User: The target is a ZinT domain-containing protein from Bacillota.

Target sequence: MKEPHYHLYLDDDEHSIIIRSLNTLKTELIENGITTDAVDDLIVKVGHAPQKKLKVVEKSVDDAR

Starting antibody Fv: VH: QITLKESGPTLVKPTQTLTLTCTVSGFSLTRYDVHWIRQPPGKALEWLGVIFRNGKTLYNAAFMSRLTITKDNSKNQVVLTMNNMDPVDTATYYCARIAYFRETFAYWGQGTLVTVSS VL: DIQMTQSPSSLSASVGDRVTITCKASQDIVLLLAWYQQKPGKAPKLLIYDGKYRATGVPDRFSGSGYGTDFTFTISSLQPEDIATYFCQQDMGFPYTFGQGTKLEIK

The predicted pose of the binder on its target:
């Protein structure tokens, strides 16, 4: 059984805000002597997210995303 | 209005200890970190270290053996101490603060040139 | 440490020209790069943060672009007051590191 995942469709501003927010959290973790491993991985993952223009197609009422 | 101002000696002899004071206004040292950055003449800026709002410090490994940053929250002062000064340490020394969110070093002191010579 | 390599080291241009400066990081910094202007005898002034956003009060002629390791700073129409040295800085990780600078002169 495959575990479900979340999908996001971010514009440039949203992407930039997420990266900045994660790096700000990283600095706070360093200040408090807390490991940054999870935040480091997430910065790389979000930073390397594919940049593509997706086409939205019309579907039934229960097609939520 | 947010300001930072460096003060201290402009001439130091080799082997002496440099002490610089950054006096801040318009914000609390309990809420914002303060960084020290220097610029040797004609060269790139070098980040020296930071004193975090909680009082902990982080230093650039290249300087950490001779560098101490302290602060007094009630006096609005951050103090840089650098031991065993050498002519290569001649530089303009700045204190700087990051803006609240996203903007990097948005607030700088005017800088103070420290010359190290006999 | 993340090394920042900036080019050109100096540049001469006329008022109204489009000016382009590049900065390359030795490792991936995603978008976490700032551009500064520094006039002789003055502290650096922040122009661009997070690769492309103008700091408060910075004129529209200043812009930034790039991602990963390769970043570009542009002045769309050079003005006489833009004589300065320009630096990039990465703020992805400590120690923060700066480019050597590009000295911009007007003919």
């Amino acid at each position: 059984m495959k575990e479900p995942h979340y999908h996001l469709y971010l514009d440039d501003d949203e992407h930039s805000i997420i990266i900045r927010s994660l790096n700000t959290l990283k600095t706070e973790l360093i200040e408090n002597g807390i490991t940054t491993d999870a935040v480091d991985d997430l910065i790389v993952k979000v930073g390397h997210a594919p940049q593509k223009k997706l086409k939205v197609v019309e579907k039934s009422v229960d097609d939520a995303r | 209005q947010i300001t930072l101002k460096e003060s201290g000696p402009t001439l130091v002899k080799p082997t002496q200890t440099l002490t610089l004071t950054c006096t801040v206004s318009g914000f609390s040292l309990t809420r914002y970190d303060v960084h020290w950055i220097r610029q040797p003449p004609g060269k790139a800026l070098e980040w020296l270290g930071v004193i975090f709002r909680n009082g902990k410090t982080l230093y650039n490994a290249a300087f950490m053996s001779r560098l101490t940053i302290t602060k007094d929250n009630s006096k609005n002062q951050v103090v840089l101490t650098m031991n065993n000064m050498d002519p290569v340490d001649t530089a303009t020394y700045y204190c700087a603060r990051i803006a609240y969110f996203r903007e990097t070093f948005a607030y700088w002191g005017q800088g103070t040139l420290v010359t190290v010579s006999s | 440490d993340i090394q920042m390599t900036q080019s050109p080291s100096s540049l001469s241009a006329s008022v109204g020209d489009r000016v382009t400066i590049t900065c390359k990081a030795s490792q991936d910094i995603v978008l976490l790069l700032a551009w500064y202007q520094q006039k002789p005898g003055k502290a650096p002034k922040l122009l661009i943060y997070d690769g492309k956003y103008r700091a408060t009060g910075v004129p529209d002629r200043f812009s930034g672009s790039g991602y990963g390791t390769d970043f570009t700073f542009t002045i769309s129409s050079l003005q006489p007051e833009d004589i300065a040295t320009y630096f990039c800085q990465q703020d992805m990780g400590f120690p923060y590191t700066f480019g050597q600078g590009t000295k911009l002169e007007i003919k």

Expert: All structures and binding outcomes here are predictions, with no experimental measurements behind them.

User: Numbering each chain sequentially, what does VH R53K in CDR-H2 do?

Expert: Predicted affinity rises. The arginine forms a salt bridge with target E31. Lysine keeps that bridge, lies against E31, adds a backbone hydrogen bond to it and also pairs with target E28. The charge is unchanged, so the slimmer side chain may simply fit this acidic patch better. This mutant becomes the running best.

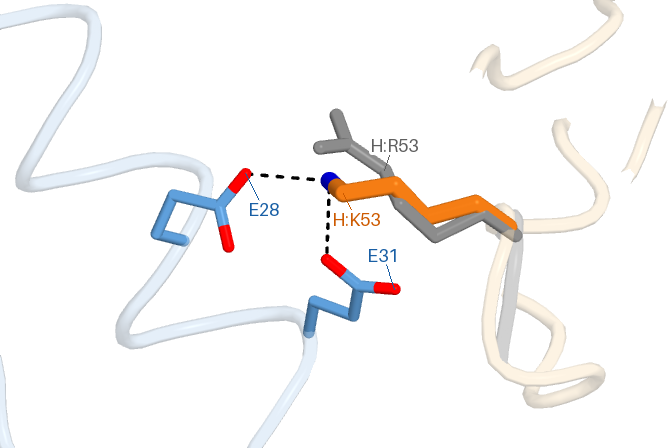
VH R53K beside target E28 and E31, with the old side chain gray, the new one orange and target residues blue. These views use one predicted model apiece and draw its polar contacts as dashes; a bond that most other predictions lack is treated as absent in the text.

User: What about VL V30Y in CDR-L1?

Expert: Computed binding goes up, and the mutation is carried forward. Valine rests on target I19, whereas tyrosine reaches target I43 and G47. Glycine has no side chain, which probably leaves room for a ring to lie against the helix. Elsewhere, VL Y67 stops leaning on target G47, but VL L32 meets target R20, VL K52 pairs with target D13, and VL M92 gains a backbone hydrogen bond to target N23.

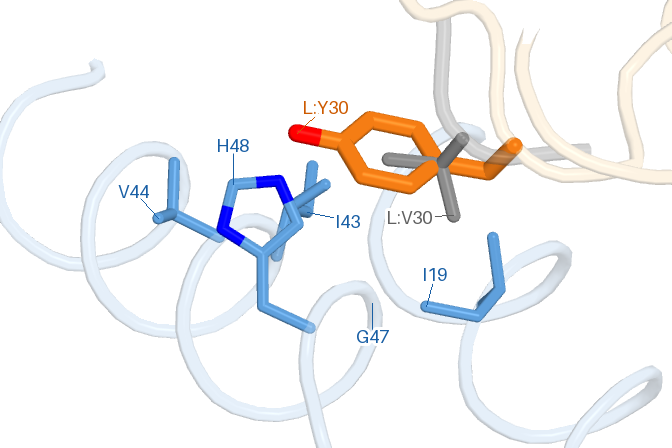
VL V30Y with target I19, I43, V44, G47 and H48.

User: Suppose VH K56N and F101G are combined with VL K52R and D91Y.

Expert: Predicted affinity falls, so the running best stands. VH N56 hydrogen-bonds to the backbone of target E31, which the lysine only grazes. VL R52 trades a salt bridge with target D13 for hydrogen bonds to target S16 and the D12 backbone. Meanwhile, VH G101 gives up the ring's packing against target I17, R20 and S21, and VL Y91 loses the salt bridge to R20. The losses plausibly outweigh the gains, though this mutant cannot single out a cause.

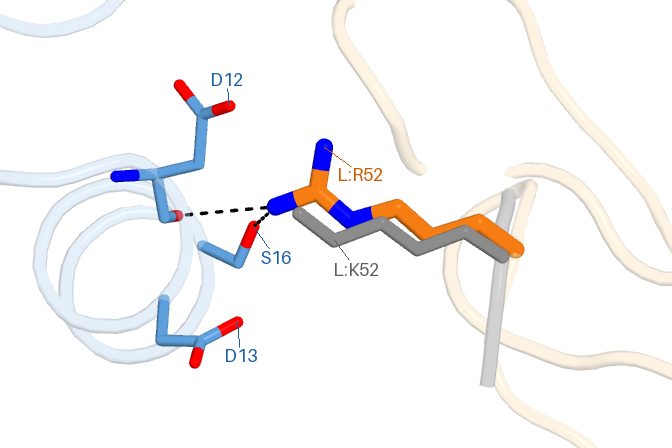
VL K52R with target D12, D13 and S16.

User: And VH K56N with VL L31I, G51A and K52R?

Expert: With this set, predicted affinity rises, and all four mutations join the running best. VH N56 again bonds to the backbone of target E31. In CDR-L2, VL R52 keeps the salt bridge to target D13 while pressing against target D12 and hydrogen-bonding to its backbone and to target S16. VL I31 covers target S16 and I19 as leucine does, and VL position 51 still has no lasting contact. The added polar bonds are a likely explanation, but the credit belongs to the group.

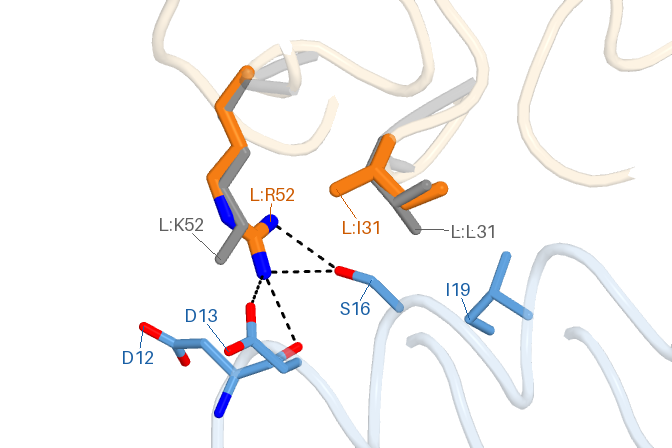
VL K52R and L31I with target D12, D13, S16 and I19.

User: How does VH N54R in CDR-H2 fare?

Expert: Computed binding goes down, and asparagine stays. Either residue sits against target E31, makes a backbone hydrogen bond to it and hydrogen-bonds to target N32. The only loss is elsewhere, between VH F101 and target I17, so the contacts do not clearly explain the drop.

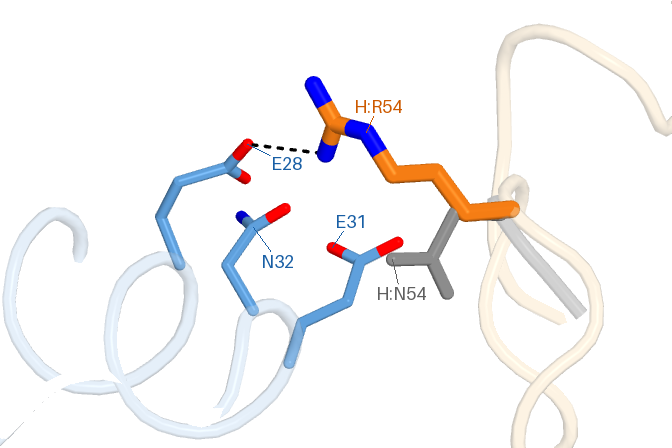
VH N54R with target E28, E31 and N32.

User: What happens with VH F101G plus VL D28Y, L32N and R52N?

Expert: Predicted affinity falls sharply, and the mutant is set aside. It cannot be placed reliably on the target, so only the old contacts offer clues. VH F101 and VL L32 both pack against target R20, VL D28 hydrogen-bonds to target H48, and VL R52 engages target D12, D13 and S16. Disturbing any of these could contribute.

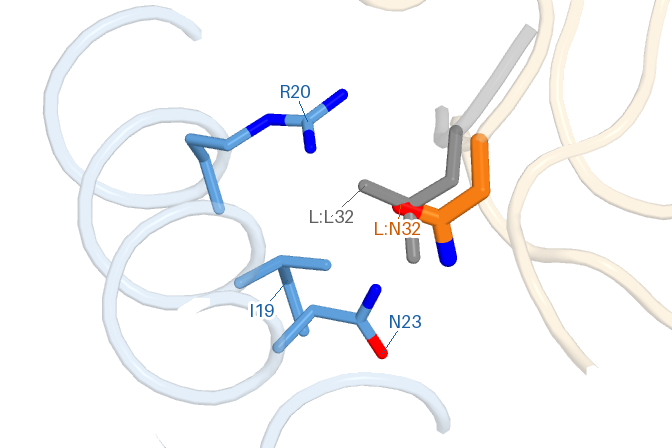
VL L32N, overlaid on the earlier design's pose, with target I19, R20 and N23.

User: What does VL L32H do by itself?

Expert: Computed binding goes down steeply, so leucine is kept. From CDR-L1 it nestles among target I19, R20 and N23, while the histidine mutant has no dependable binding geometry. This stretch of helix seems to suit a branched, nonpolar side chain much better than a flat, polar ring. That also makes VL L32N a suspect in the previous mutant.

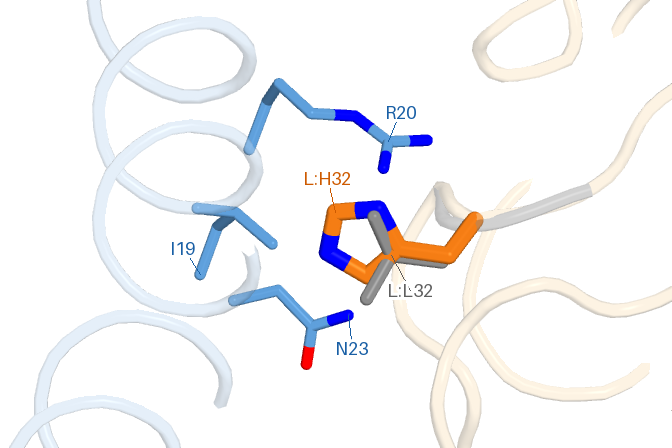
VL L32H, overlaid on the earlier design's pose, with target I19, R20 and N23.

User: And VL M92L in CDR-L3?

Expert: Predicted affinity holds about level, and the running best keeps methionine. Both residues make a backbone hydrogen bond to target N23. A main-chain bond need not depend on the side chain, which probably explains the tolerance.

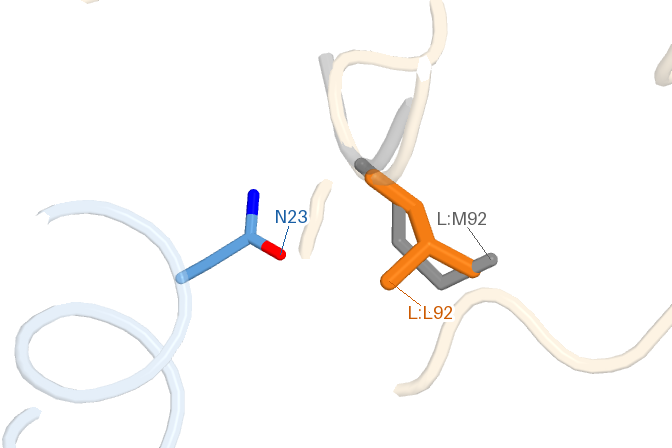
VL M92L beside target N23.

User: What comes of VL D28N, L32T, R52H and Y53R together?

Expert: There is a large fall in predicted affinity, and none of them is kept. The mutant's placement is too uncertain to assign new contacts. The mutations shorten VL L32, replace the charged VL R52 with a mostly neutral histidine, and alter VL D28 and Y53, the hydrogen-bond partners of target H48 and D13. Losing the leucine might be enough, but its share is not isolated.

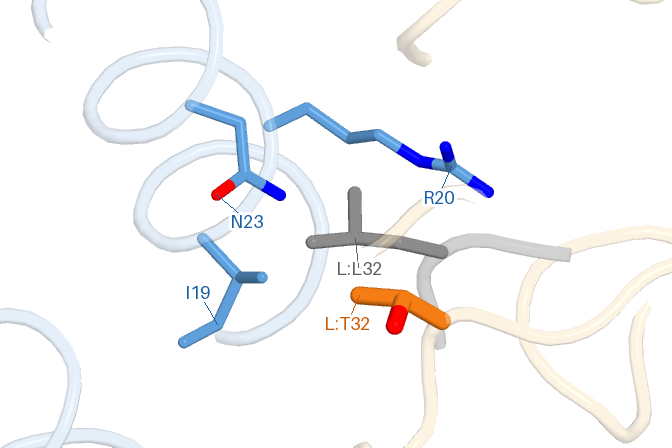
VL L32T with target I19, R20 and N23.

User: How about VL I31V, D50S, R52T and Y53T?

Expert: Computed binding goes down a long way, leaving the running best unchanged. The Fv shifts on the target, and none of the new residues holds a stable contact. Gone are the packing of VL I31 on target S16 and I19, the salt bridge from VL D50 to target R20, and the bonds of VL R52 and Y53 around target D13. VL L32 is still present, so it apparently cannot hold the arrangement once these neighbours are trimmed.

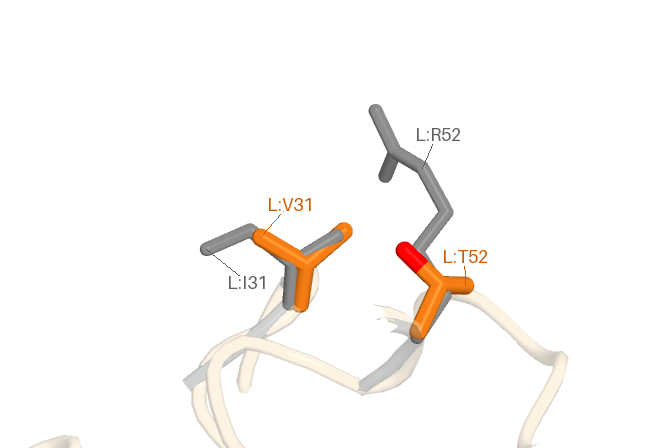
VL R52T and I31V, with the old binder overlaid on the new pose and no target residue near enough to draw.

User: What is the effect of VH R31T in CDR-H1?

Expert: Predicted affinity barely moves. Neither arginine nor threonine touches the target consistently, so the change in length and charge seems to have little to act on. The mutation is not carried forward.

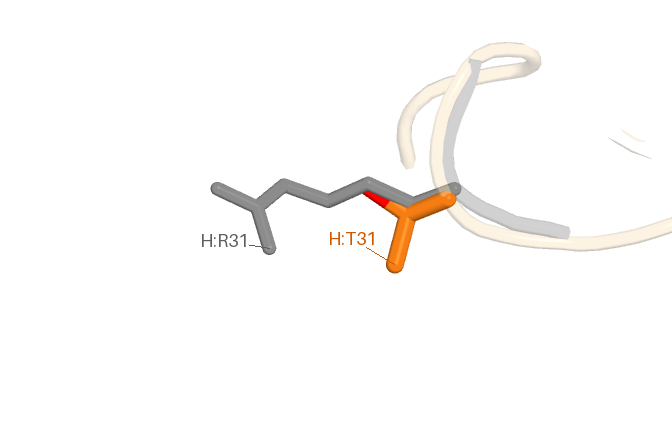
VH R31T, with no target residue near enough to draw.

User: What if VH F101G in CDR-H3 is made alone?

Expert: Computed binding stays about the same, and the running best retains phenylalanine. The ring lies across target I17, R20 and S21, whereas glycine merely brushes target R20 and T24, so that packing appears to add little overall. This points to VL D91Y as the likelier cause of the fall in the earlier mutant containing both, since its other mutations, VH K56N and VL K52R, are now in the running best.

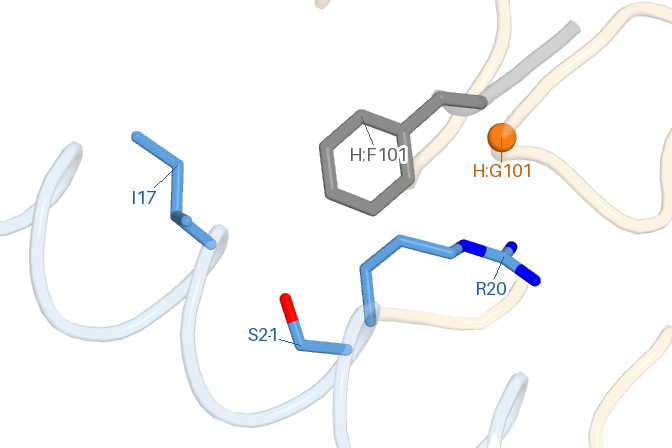
VH F101G with target I17, R20 and S21.

User: And next door, VH Y100E?

Expert: It leaves predicted affinity essentially unchanged and is not adopted. Neither residue has a persistent target contact. VH F101 slips off target I17, the same loss seen with VH N54R, so that loss alone is unlikely to explain why the arginine mutant does worse.

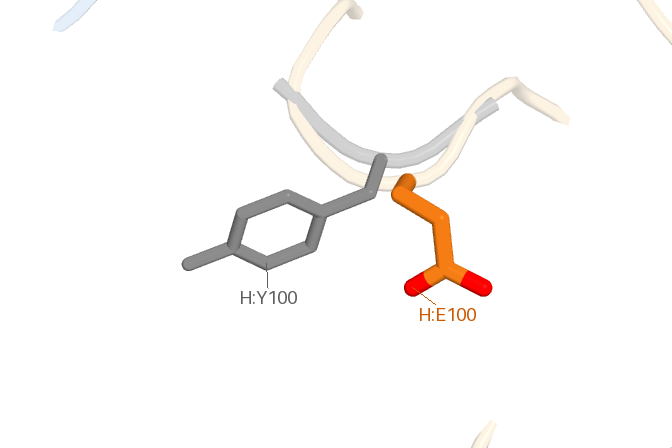
VH Y100E, with no target residue within drawing range.

User: What do VH D33G and F101G do alongside VL Y30I and D91Y?

Expert: Predicted affinity falls, and the set is dropped. VH G33 removes a negative charge near target E31, which ought to help, and VH G101 again sheds the ring's packing. VL I30 touches target I19 and G47 but misses I43, while VL Y91 keeps the backbone bond to target N23 and loses the salt bridge to R20.

Other contacts rearrange: VH R102 meets target R20 and VL M92 reaches target K26 and I43, as VH K53, VL L32 and VL Y67 lose packing on target E31, R20 and H15, respectively. Both mutants carrying VL D91Y do worse, which suggests its salt bridge matters without proving it.

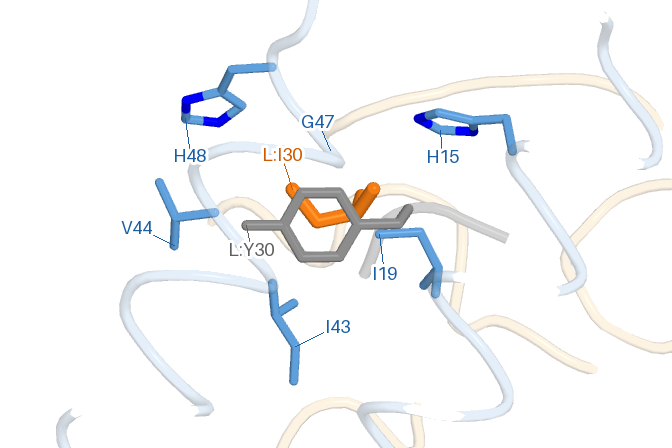
VL Y30I with target H15, I19, I43, V44, G47 and H48.

User: How does VH F52H in CDR-H2 turn out?

Expert: Computed binding goes down, so phenylalanine remains. Histidine preserves the packing on target E31 and adds packing and a hydrogen bond with target E28, and VL F94 also reaches E31. However, VH K53 loses its salt bridge and packing with E31, and VH N54 loses its backbone bond there. The new contacts seem to come at the expense of the loop's wider grip.

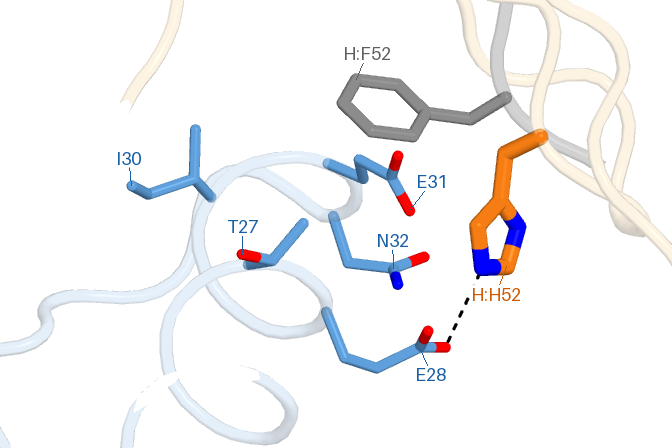
VH F52H with target T27, E28, I30, E31 and N32.

User: And VL G93N in CDR-L3?

Expert: Predicted affinity is much as before, and glycine stays. Asparagine hydrogen-bonds to target K26, where glycine has no regular contact, and VH E103 comes to rest on target R20. The new bond may do little more than replace bonds to water.

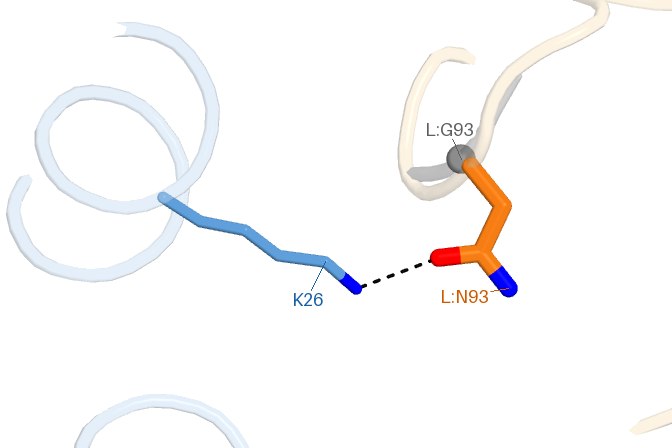
VL G93N beside target K26.

User: Which design is best overall?

Expert: It is the one carrying VH R53K and K56N with VL V30Y, L31I, G51A and K52R. Its predicted affinity is far above that of the starting Fv, and its interface is modelled with confidence.

Final sequence: VH: QITLKESGPTLVKPTQTLTLTCTVSGFSLTRYDVHWIRQPPGKALEWLGVIFKNGNTLYNAAFMSRLTITKDNSKNQVVLTMNNMDPVDTATYYCARIAYFRETFAYWGQGTLVTVSS VL: DIQMTQSPSSLSASVGDRVTITCKASQDIYILLAWYQQKPGKAPKLLIYDARYRATGVPDRFSGSGYGTDFTFTISSLQPEDIATYFCQQDMGFPYTFGQGTKLEIK

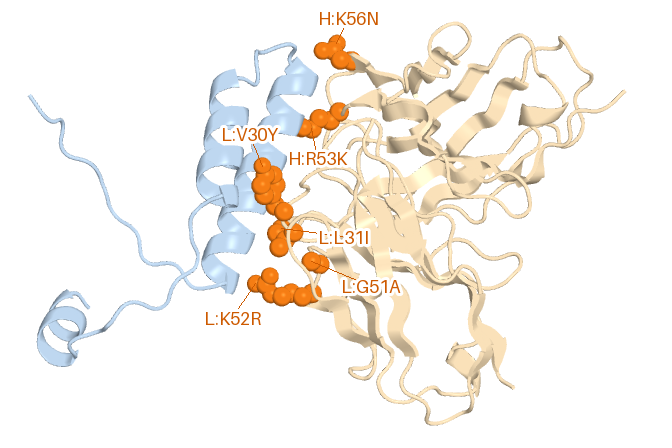
The whole final complex, with the target pale blue, the binder pale orange and side chains that differ from the start as orange spheres.

User: What does this target want from a binder?

Expert: The predictions favor nonpolar packing flanked by complementary charges. The clearest preference is for leucine at VL 32, against target I19, R20 and N23, supported by an aliphatic residue at VL 31 and a tyrosine at VL 30 that reaches target I43 and G47. Acidic VL D50 and D91 pair with target R20, while VL R52 and Y53 bond around target D13, although the evidence for these comes from combined mutations. Around target E31, the favored arrangement is phenylalanine at VH 52, lysine at VH 53 and asparagine at VH 54 and, less certainly, VH 56.

The predictions argue against polar residues at VL 32, trimming VL 31 and the CDR-L2 contacts together, histidine at VH 52, arginine at VH 54 and probably tyrosine at VL 91. VH 31, 100 and 101 and VL 92 and 93 tolerate the substitutions tried. An extra contact does not guarantee better computed binding, especially if it disturbs the existing hold on target R20 or E31.